The target is an AMIN-like domain-containing (lipo)protein from Micrococcaceae, and the sequence used here may be a single domain of it. The binder is a 64-residue minibinder.

Target: MTNIRTGRHTCFDRMVLDLNGNPAGYSVKYVSELTGIGSGKEVSTTGGARLEILLKAGASPSYNPGATVKTLNYQTFRQQVWLGSFEGQTKVGMSTRARLPMRVFVLSGPDQGSRLVIDVAHYWY

Starting binder: MSEVAAEFERLAREELRALEDRMRALGIGYFFDPELFTPEEQALWEEFLAAAQRYLDSGDWYEQ

Backbone model:
Amino acid sequence: MTNIRTGRHTCFDRMVLDLNGNPAGYSVKYVSELTGIGSGKEVSTTGGARLEILLKAGASPSYNPGATVKTLNYQTFRQQVWLGSFEGQTKVGMSTRARLPMRVFVLSGPDQGSRLVIDVAHYWY
Amino acid sequence: MSEVAAEFERLAREELRALEDRMRALGIGYFFDPELFTPEEQALWEEFLAAAQRYLDSGDWYEQ
Repeated sequence: MTNIRTGRHTCFDRMVLDLNGNPAGYSVKYVSELTGIGSGKEVSTTGGARLEILLKAGASPSYNPGATVKTLNYQTFRQQVWLGSFEGQTKVGMSTRARLPMRVFVLSGPDQGSRLVIDVAHYWY
Repeated sequence: MSEVAAEFERLAREELRALEDRMRALGIGYFFDPELFTPEEQALWEEFLAAAQRYLDSGDWYEQ
């Protein structure tokens, strides 16, 4: 994993994790609490719901997550949370306004890399 | 020039919205299992993936 990018669309908010190749596996699900990958300690967030993103891929040595909690004033996304990278796995959180519909898919590229895409709708449709 | 670039970005966002509306009408927008798609649903999903690929490749979609 080399980068995390977010953006707003008309009907959803989008999060993209840039990867150096195809991930060995991933999991994206709503959870009751976000916990650090090594510590297991809860990280408190705003918003009514929390997505846990777990990758079977380590963070690049050059990747700097910055602040542990990054506030996003999007329509649905509230706080992006760095939960750590440990033993070839990376954990990221995204708190949201509510438990809204989400979708997850992988796109190839650029080059030999891939992109894990997480969309969360603004409303129930 | 920058106004032309902004208009192209707006049109690309409208394309994605139109695809979103079509997917919602078929019930495949969110919380889905692609292995269960009908041929019509699969074709629309592939259309969405192609549009998403083009938009992500543009680099204009995200906030830094």

The site lies mostly on the target's strands, where nonpolar F12, V16, F105 and L107 mix with R5, R8, R14, R103, R115 and D119. Loops add H9, T10, Y74, P101 and Y125. The binder meets this surface with two helices, the loop between them and a C-terminal tail.

All structures and binding effects here come from computation, and none from experiment. Each design is made from, and compared with, the best so far, called the template.

## Design 1: Q53E

Q53E is predicted to be harmful. In the starting binder, Q53 on helix 2 hydrogen-bonds to the backbone of target S108. Glutamate cannot donate a hydrogen bond as the amide can, but the variant has no reliable placement on the target, so the cause stays uncertain. The template is unchanged.

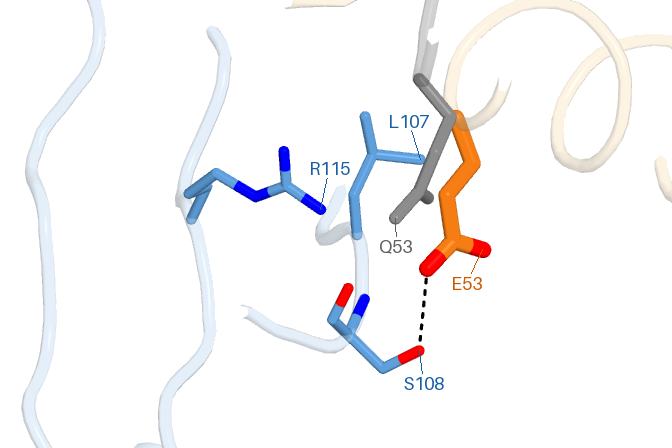
Q53E near target L107, S108 and R115, with the old side chain in gray, the new one in orange and target residues in blue. In every panel, a dashed line is a polar contact in that particular model; a bond that most other predictions lack is treated as absent in the text.

## Design 2: L49P

With L49P, predicted binding is much weaker, and the edit is dropped. L49 on helix 2 rests against target F105 and L107, and the proline variant cannot be placed with confidence. Proline probably gives up that hydrophobic contact and may also distort the helix, since it lacks a backbone NH.

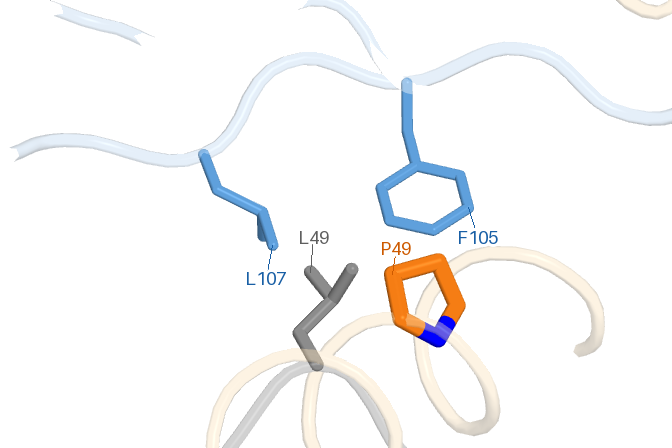
L49P with target F105 and L107.

## Design 3: Y55L

Y55L makes predicted binding much stronger. Y55 on helix 2 lies against target H9, whereas leucine only grazes H9 and R14. The tail rearranges: binder Y62 gains contact with target T6 and G7 and a hydrogen bond to H9, while binder W61 leaves R5 and T6. Binder L56 also loses target L107. The smaller residue plausibly makes room for Y62 to settle in. This design becomes the template.

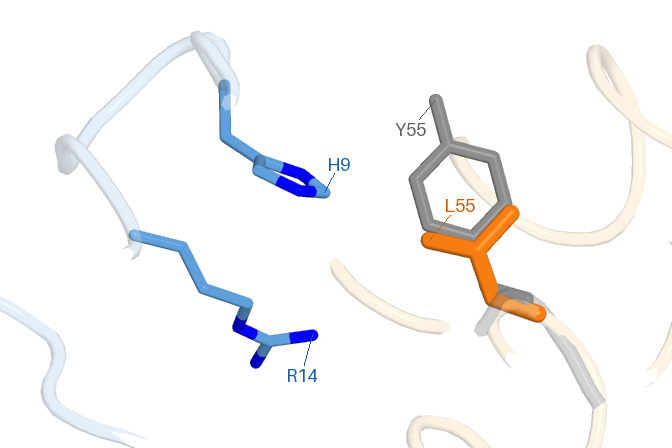
Y55L beside target H9 and R14.

## Design 4: T38N

T38N is predicted to be harmless, with no real gain. Neither threonine nor asparagine at this binder loop position keeps any lasting contact with the target. Binder E20 picks up target C11, to no evident effect, and the template keeps T38.

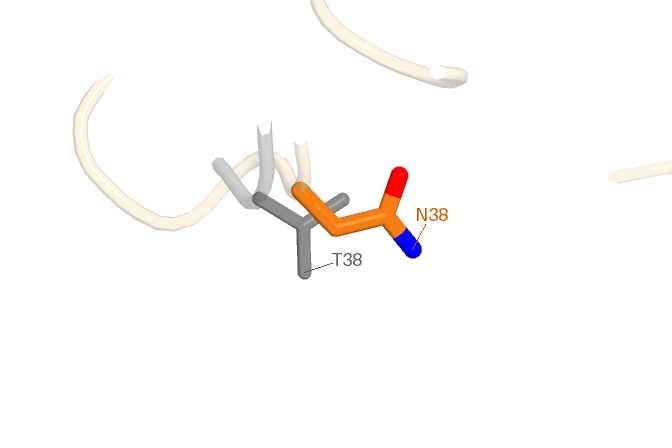
T38N, with no target residue near enough to be drawn.

## Design 5: L49A+Y62L+Q64M

Predicted binding is much weaker for L49A+Y62L+Q64M, and no dependable complex emerges. In the template, L49 covers target F105 and L107, Y62 lies across R5, T6, G7, H9, R14 and V16, and Q64 hydrogen-bonds to N3 and, through backbone, to K70. The edits shrink a hydrophobic side chain and remove an aromatic ring and an amide, but their shares of the loss cannot be separated. None is kept.

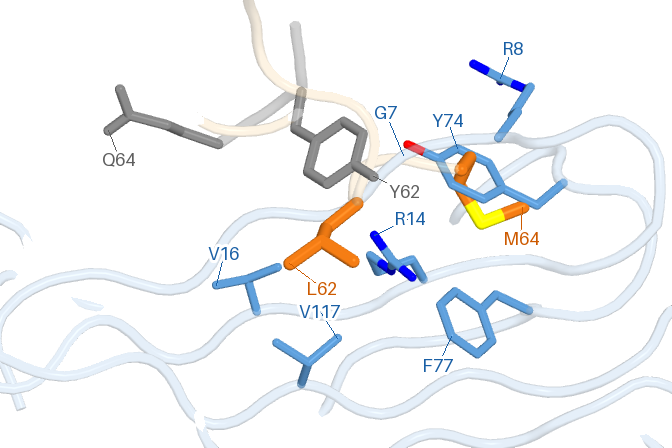
Y62L and Q64M, laid onto the earlier design's pose, with target G7, R8, R14, V16 and Y74 among the residues drawn.

## Design 6: L55M+D57L+E63Q

L55M+D57L+E63Q leaves predicted binding about the same. On helix 2, M55 reaches target H9 more fully than leucine, and L57 trades a salt bridge with target R115 for contact with R115 and P110. In the tail, Q63 loses the salt bridge to target R8 but keeps hydrogen bonds to Y74 and the T6 backbone, while Q64 loses its bonds to N3 and K70. These links may be dispensable, or the new contacts may offset them. The template stays.

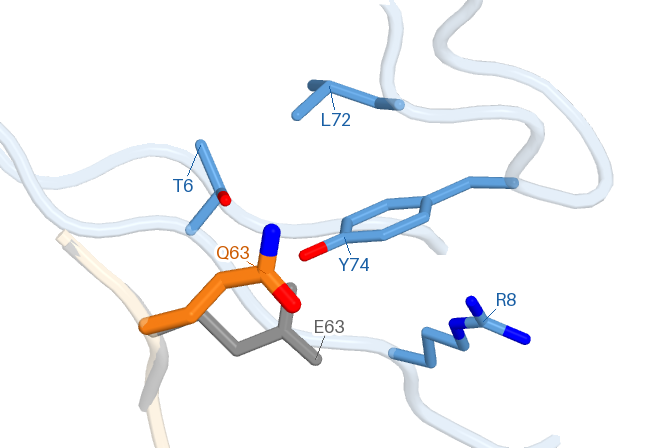
E63Q with target T6, R8, L72 and Y74.

## Design 7: A52E

A52E is predicted to be very harmful. A52 on helix 2 sits against target F105. Glutamate keeps that contact, reaches L107 and forms a salt bridge with R14, but it also comes close to the target's acidic D119. Repulsion and the cost of burying a charge probably outweigh the salt bridge. Binder Q64 loses its hydrogen bonds to target N3 and K70 as well. Alanine stays.

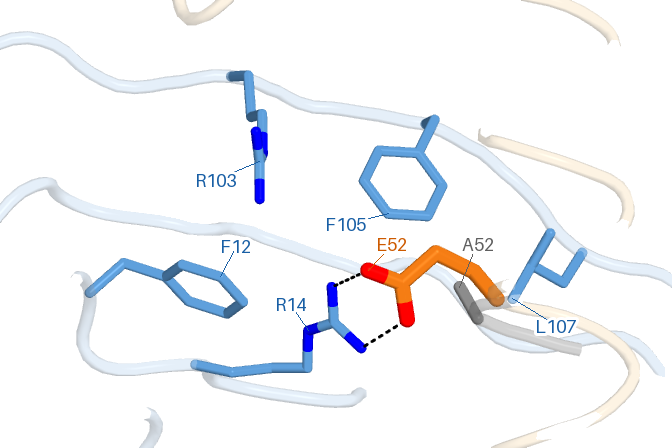
A52E among target F12, R14, R103, F105 and L107.

## Design 8: E20D

E20D gives stronger predicted binding. On helix 1, both acids touch target F12 and form a salt bridge with R103. The difference appears a turn away, where binder L16 now meets F12 too. The shorter side chain may let the helix sit closer while preserving the charge pair. D20 joins L55 in the template.

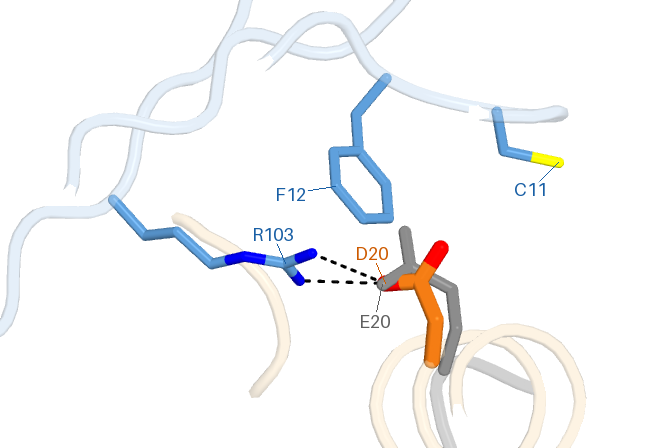
E20D next to target C11, F12 and R103.

## Design 9: Y62Q

Predicted binding becomes much weaker with Y62Q. The tyrosine spans the target from R5 to V16 and hydrogen-bonds to H9, while glutamine merely brushes R5 and T6. Binder W61 moves onto target R5, T6 and G7, apparently without making up for the ring, and binder L16 and Q64 lose contacts. A flexible amide seems unable to cover this broad patch, and Y62 is retained.

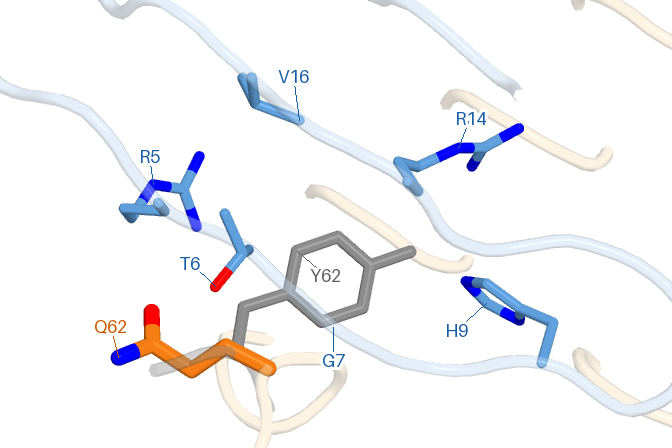
Y62Q with target R5, T6, G7, H9, R14 and V16.

## Design 10: Q53E

On the present template, Q53E is predicted to be harmless but no improvement. The hydrogen bond to the target's S108 backbone gives way to a salt bridge with R115, and binder L56 loses its contact with that arginine. The exchange looks even, so Q53 stays. The same edit is unfavorable in design 1, which suggests that its effect depends on the rest of the binder.

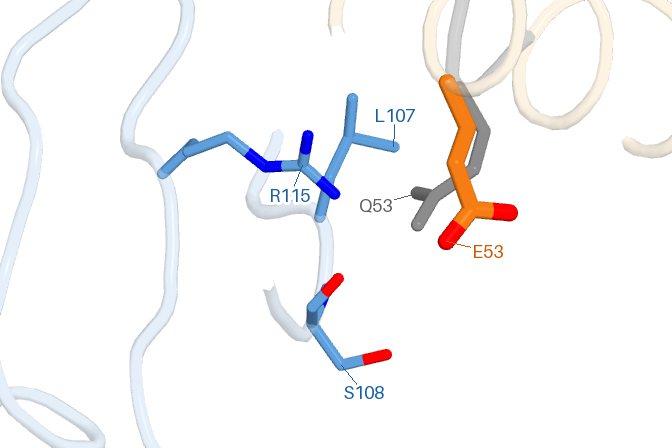
Q53E beside target L107, S108 and R115.

## Design 11: R17Y

R17Y makes predicted binding much weaker. R17 on helix 1 touches target T10, and tyrosine keeps this while adding contact and a hydrogen bond with H9. Elsewhere, binder R13 loses its hydrogen bond to the target's R8 backbone, L16 leaves target F12, and Q64 leaves target R5. Those losses may matter, since the local contacts alone do not explain the drop. The edit is not taken up.

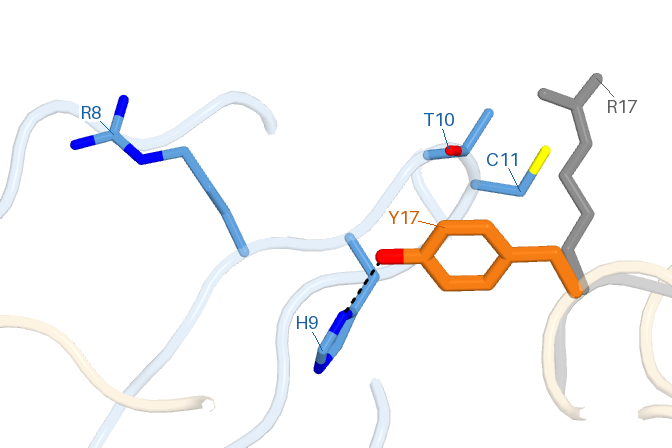
R17Y near target R8, H9, T10 and C11.

## Design 12: Y62E

Y62E is predicted to be strongly harmful. Glutamate forms a salt bridge with target R5 but abandons the rest of the tyrosine's footprint, including the hydrogen bond to H9. Binder E63 and Q64 lose their hydrogen bonds to target Y74 and N3. As with glutamine, the likely problem is the missing ring, for which a matching charge is a poor substitute. Y62 remains.

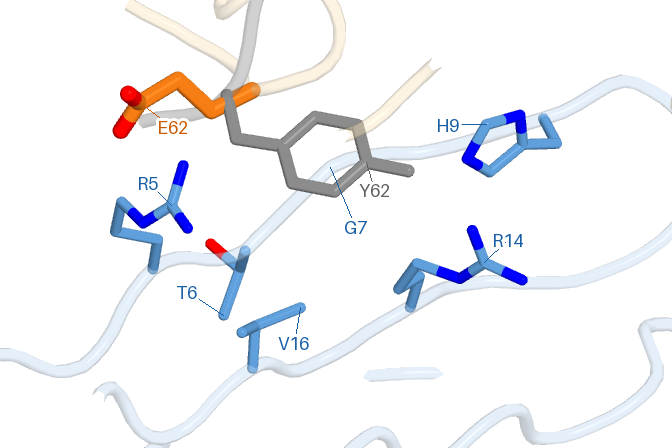
Y62E with target R5, T6, G7, H9, R14 and V16.

## Design 13: D20Q+F31N+L56M

For D20Q+F31N+L56M, predicted binding is much weaker. Q20 reduces the salt bridge with target R103 to a hydrogen bond and leaves F12. In the binder's middle loop, N31 keeps the phenylalanine's contact with target P101 and adds hydrogen bonds to the M102 backbone. M56 exchanges target V16 for L107. Binder R13, L16 and R17 all lose contacts, so helix 1 may be loosening, though no single edit can be blamed. All are discarded.

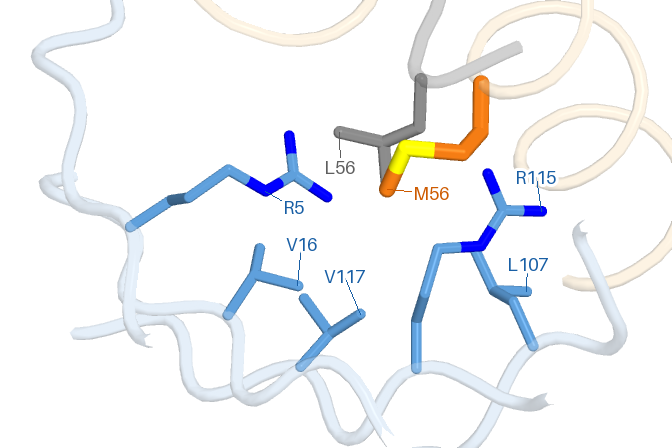
L56M among target R5, V16, L107, R115 and V117.

## Design 14: L49Y

L49Y is predicted to be very harmful, and the binder's position becomes uncertain. Leucine fits against target F105 and L107, where tyrosine would bring a larger, rigid ring and a hydroxyl. Taken with the proline result, this suggests a need for a helix-friendly aliphatic side chain of about leucine's size. The template keeps L49.

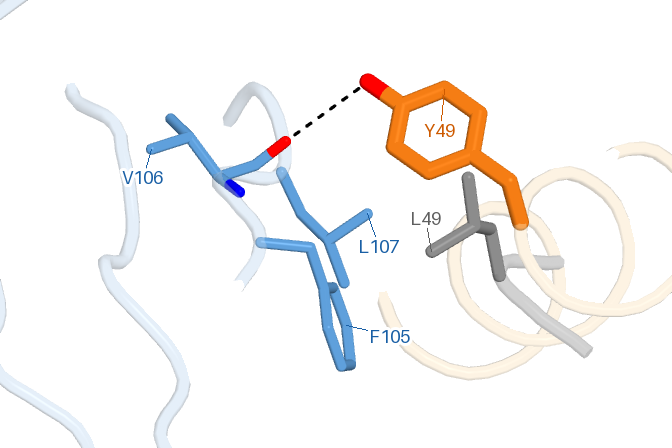
L49Y with target F105, V106 and L107.

## Design 15: M23D+Q53V+L56D

M23D+Q53V+L56D yields much weaker predicted binding, without a trustworthy model of the complex. In the template, M23 on helix 1 just reaches target R103, Q53 bonds to the S108 backbone, and L56 lies against V16 and R115. Valine cannot make that side-chain hydrogen bond, and aspartate would put a charge beside nonpolar V16. All the new residues also favor helices less. Any of these could contribute, and the template is unchanged.

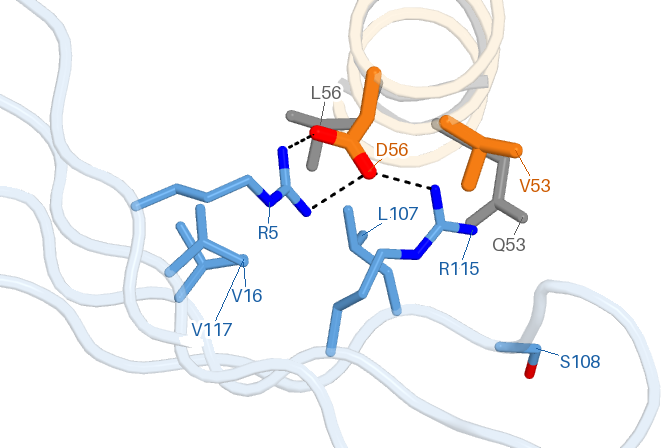
L56D and Q53V with target R5, V16, L107, S108, R115 and V117.

## Design 16: F48Y

With F48Y, predicted binding is weaker. The ring on helix 2 still lies against target R103 and F105, and the new hydroxyl hydrogen-bonds to R14, R103 and D119. Meanwhile binder L16 loses target F12, and F31 loses P101. The added bonds may not repay the cost of stripping water from these polar groups and shifting the binder. F48 stays.

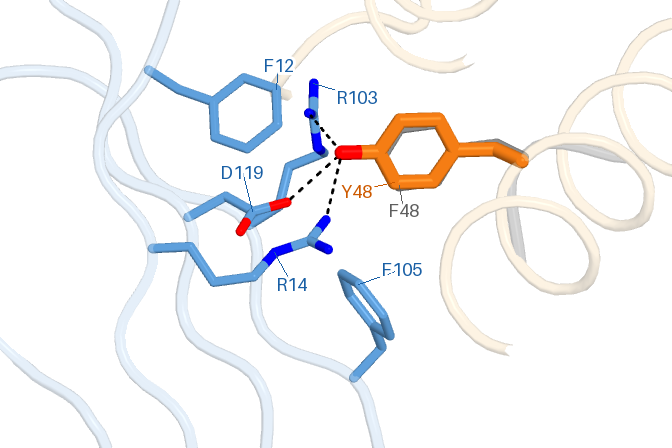
F48Y among target F12, R14, R103, F105 and D119.

## Design 17: Y30D

Y30D is predicted to be highly harmful, leaving no convincing bound arrangement. Y30 in the binder's middle loop nestles against target P101, M102, R103 and A121. Aspartate is probably too short and polar to cover this surface, and it would carry a negative charge toward target D119. The tyrosine is kept.

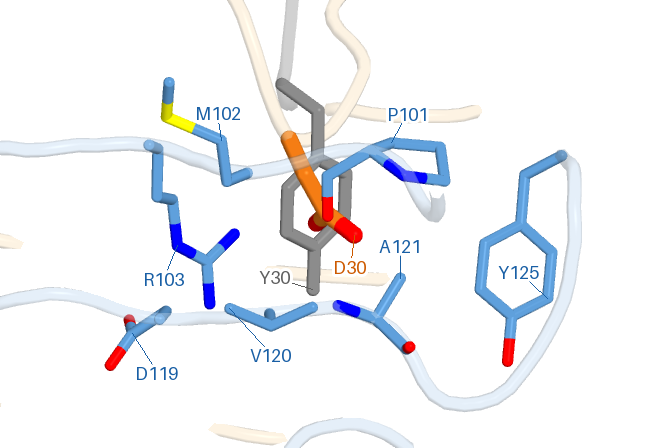
Y30D, laid onto the earlier design's pose, with target P101, M102, R103, D119, V120, A121 and Y125.

## Design 18: R13E+D20M+Q53R

R13E+D20M+Q53R results in weaker predicted binding. On helix 1, E13 exchanges the arginine's hydrogen bond to the target's R8 backbone for bonds to H9 and T10. M20 touches target F12 and R103 but cannot form the salt bridge. R53 hydrogen-bonds to target S108 while placing a positive charge near R115. The lost charge pair and the new repulsion are both plausible causes, and neither is isolated. The template stands.

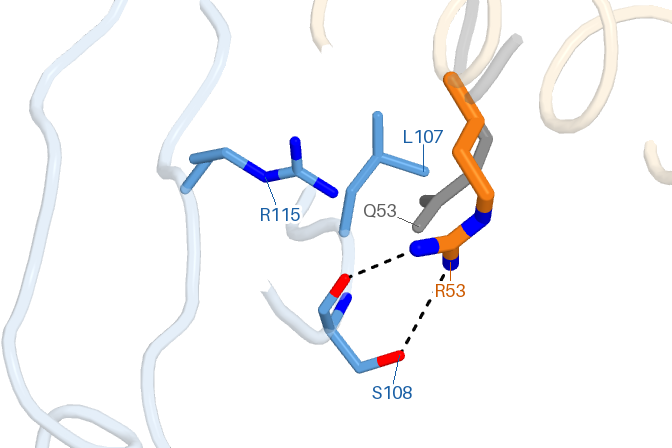
Q53R near target L107, S108 and R115.

## Design 19: R17Y+A52S+Q53E

R17Y+A52S+Q53E is predicted to be helpful and becomes the template. Y17 adds contact and a hydrogen bond with target H9 to the existing T10 contact. S52 stays against target F105, like alanine, and hydrogen-bonds to R14 without bringing a charge near D119. E53 swaps the S108 backbone bond for a salt bridge with target R115, which binder L56 no longer touches.

On the same template, R17Y alone is predicted to be very harmful and Q53E alone harmless. Here, unlike in design 11, binder R13 and L16 keep their contacts. A52S is never tried alone, so the gain belongs to the combination.

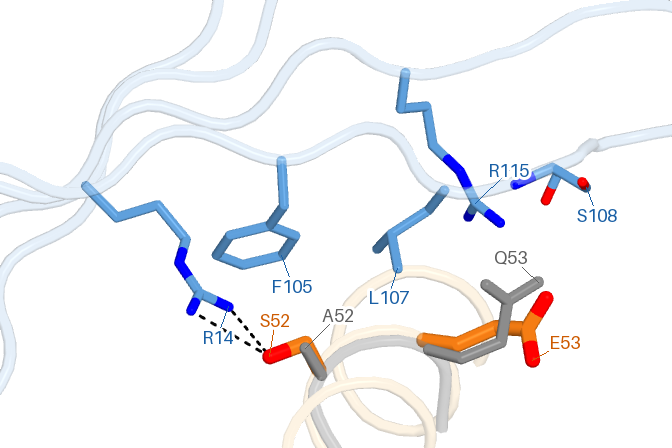
A52S and Q53E with target R14, F105, L107, S108 and R115.

## The final design

Design 19 is the best overall. It carries R17Y+E20D+A52S+Q53E+Y55L, its modelled interface is confident, and its predicted binding is much stronger than that of the starting binder.

Final binder: MSEVAAEFERLAREELYALDDRMRALGIGYFFDPELFTPEEQALWEEFLAASERLLDSGDWYEQ

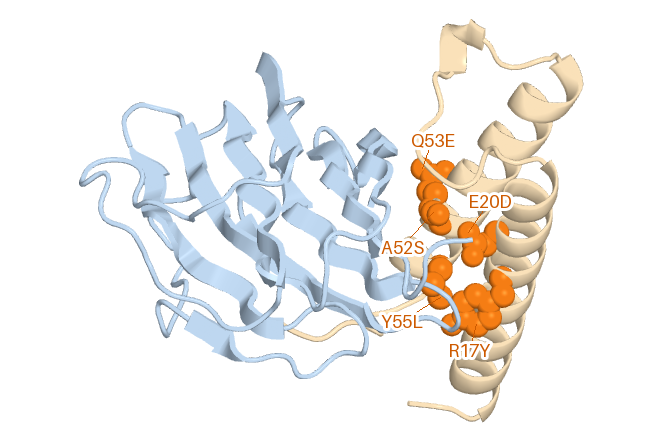
The whole final complex, with the target in pale blue, the binder in pale orange and side chains that differ from the start as orange spheres.

## What this target wants

The predictions favor a binder that covers the target's strands with well-fitted aromatic and aliphatic side chains. Binder Y30 lies on the patch around target P101 and A121, F48 against R103 and F105, and L49 against F105 and L107. Y62 spreads over the strands beside target H9, and leucine is preferred to tyrosine at binder position 55, apparently because it leaves Y62 room.

Around these positions, the predictions favor acids facing the target's arginines, most clearly a short aspartate at binder position 20 against R103. Binder E53, D57 and E63 pair with target R115 and R8, though these salt bridges appear more negotiable. Position 52 suits a small, uncharged residue, and tyrosine at 17 is supported only together with S52 and E53.

The predictions argue against replacing Y30 or Y62 with smaller polar residues, putting proline or tyrosine at 49, adding a hydroxyl at 48, or placing glutamate at 52 near target D119. An extra hydrogen bond or salt bridge often fails to improve predicted binding when established contacts are lost elsewhere.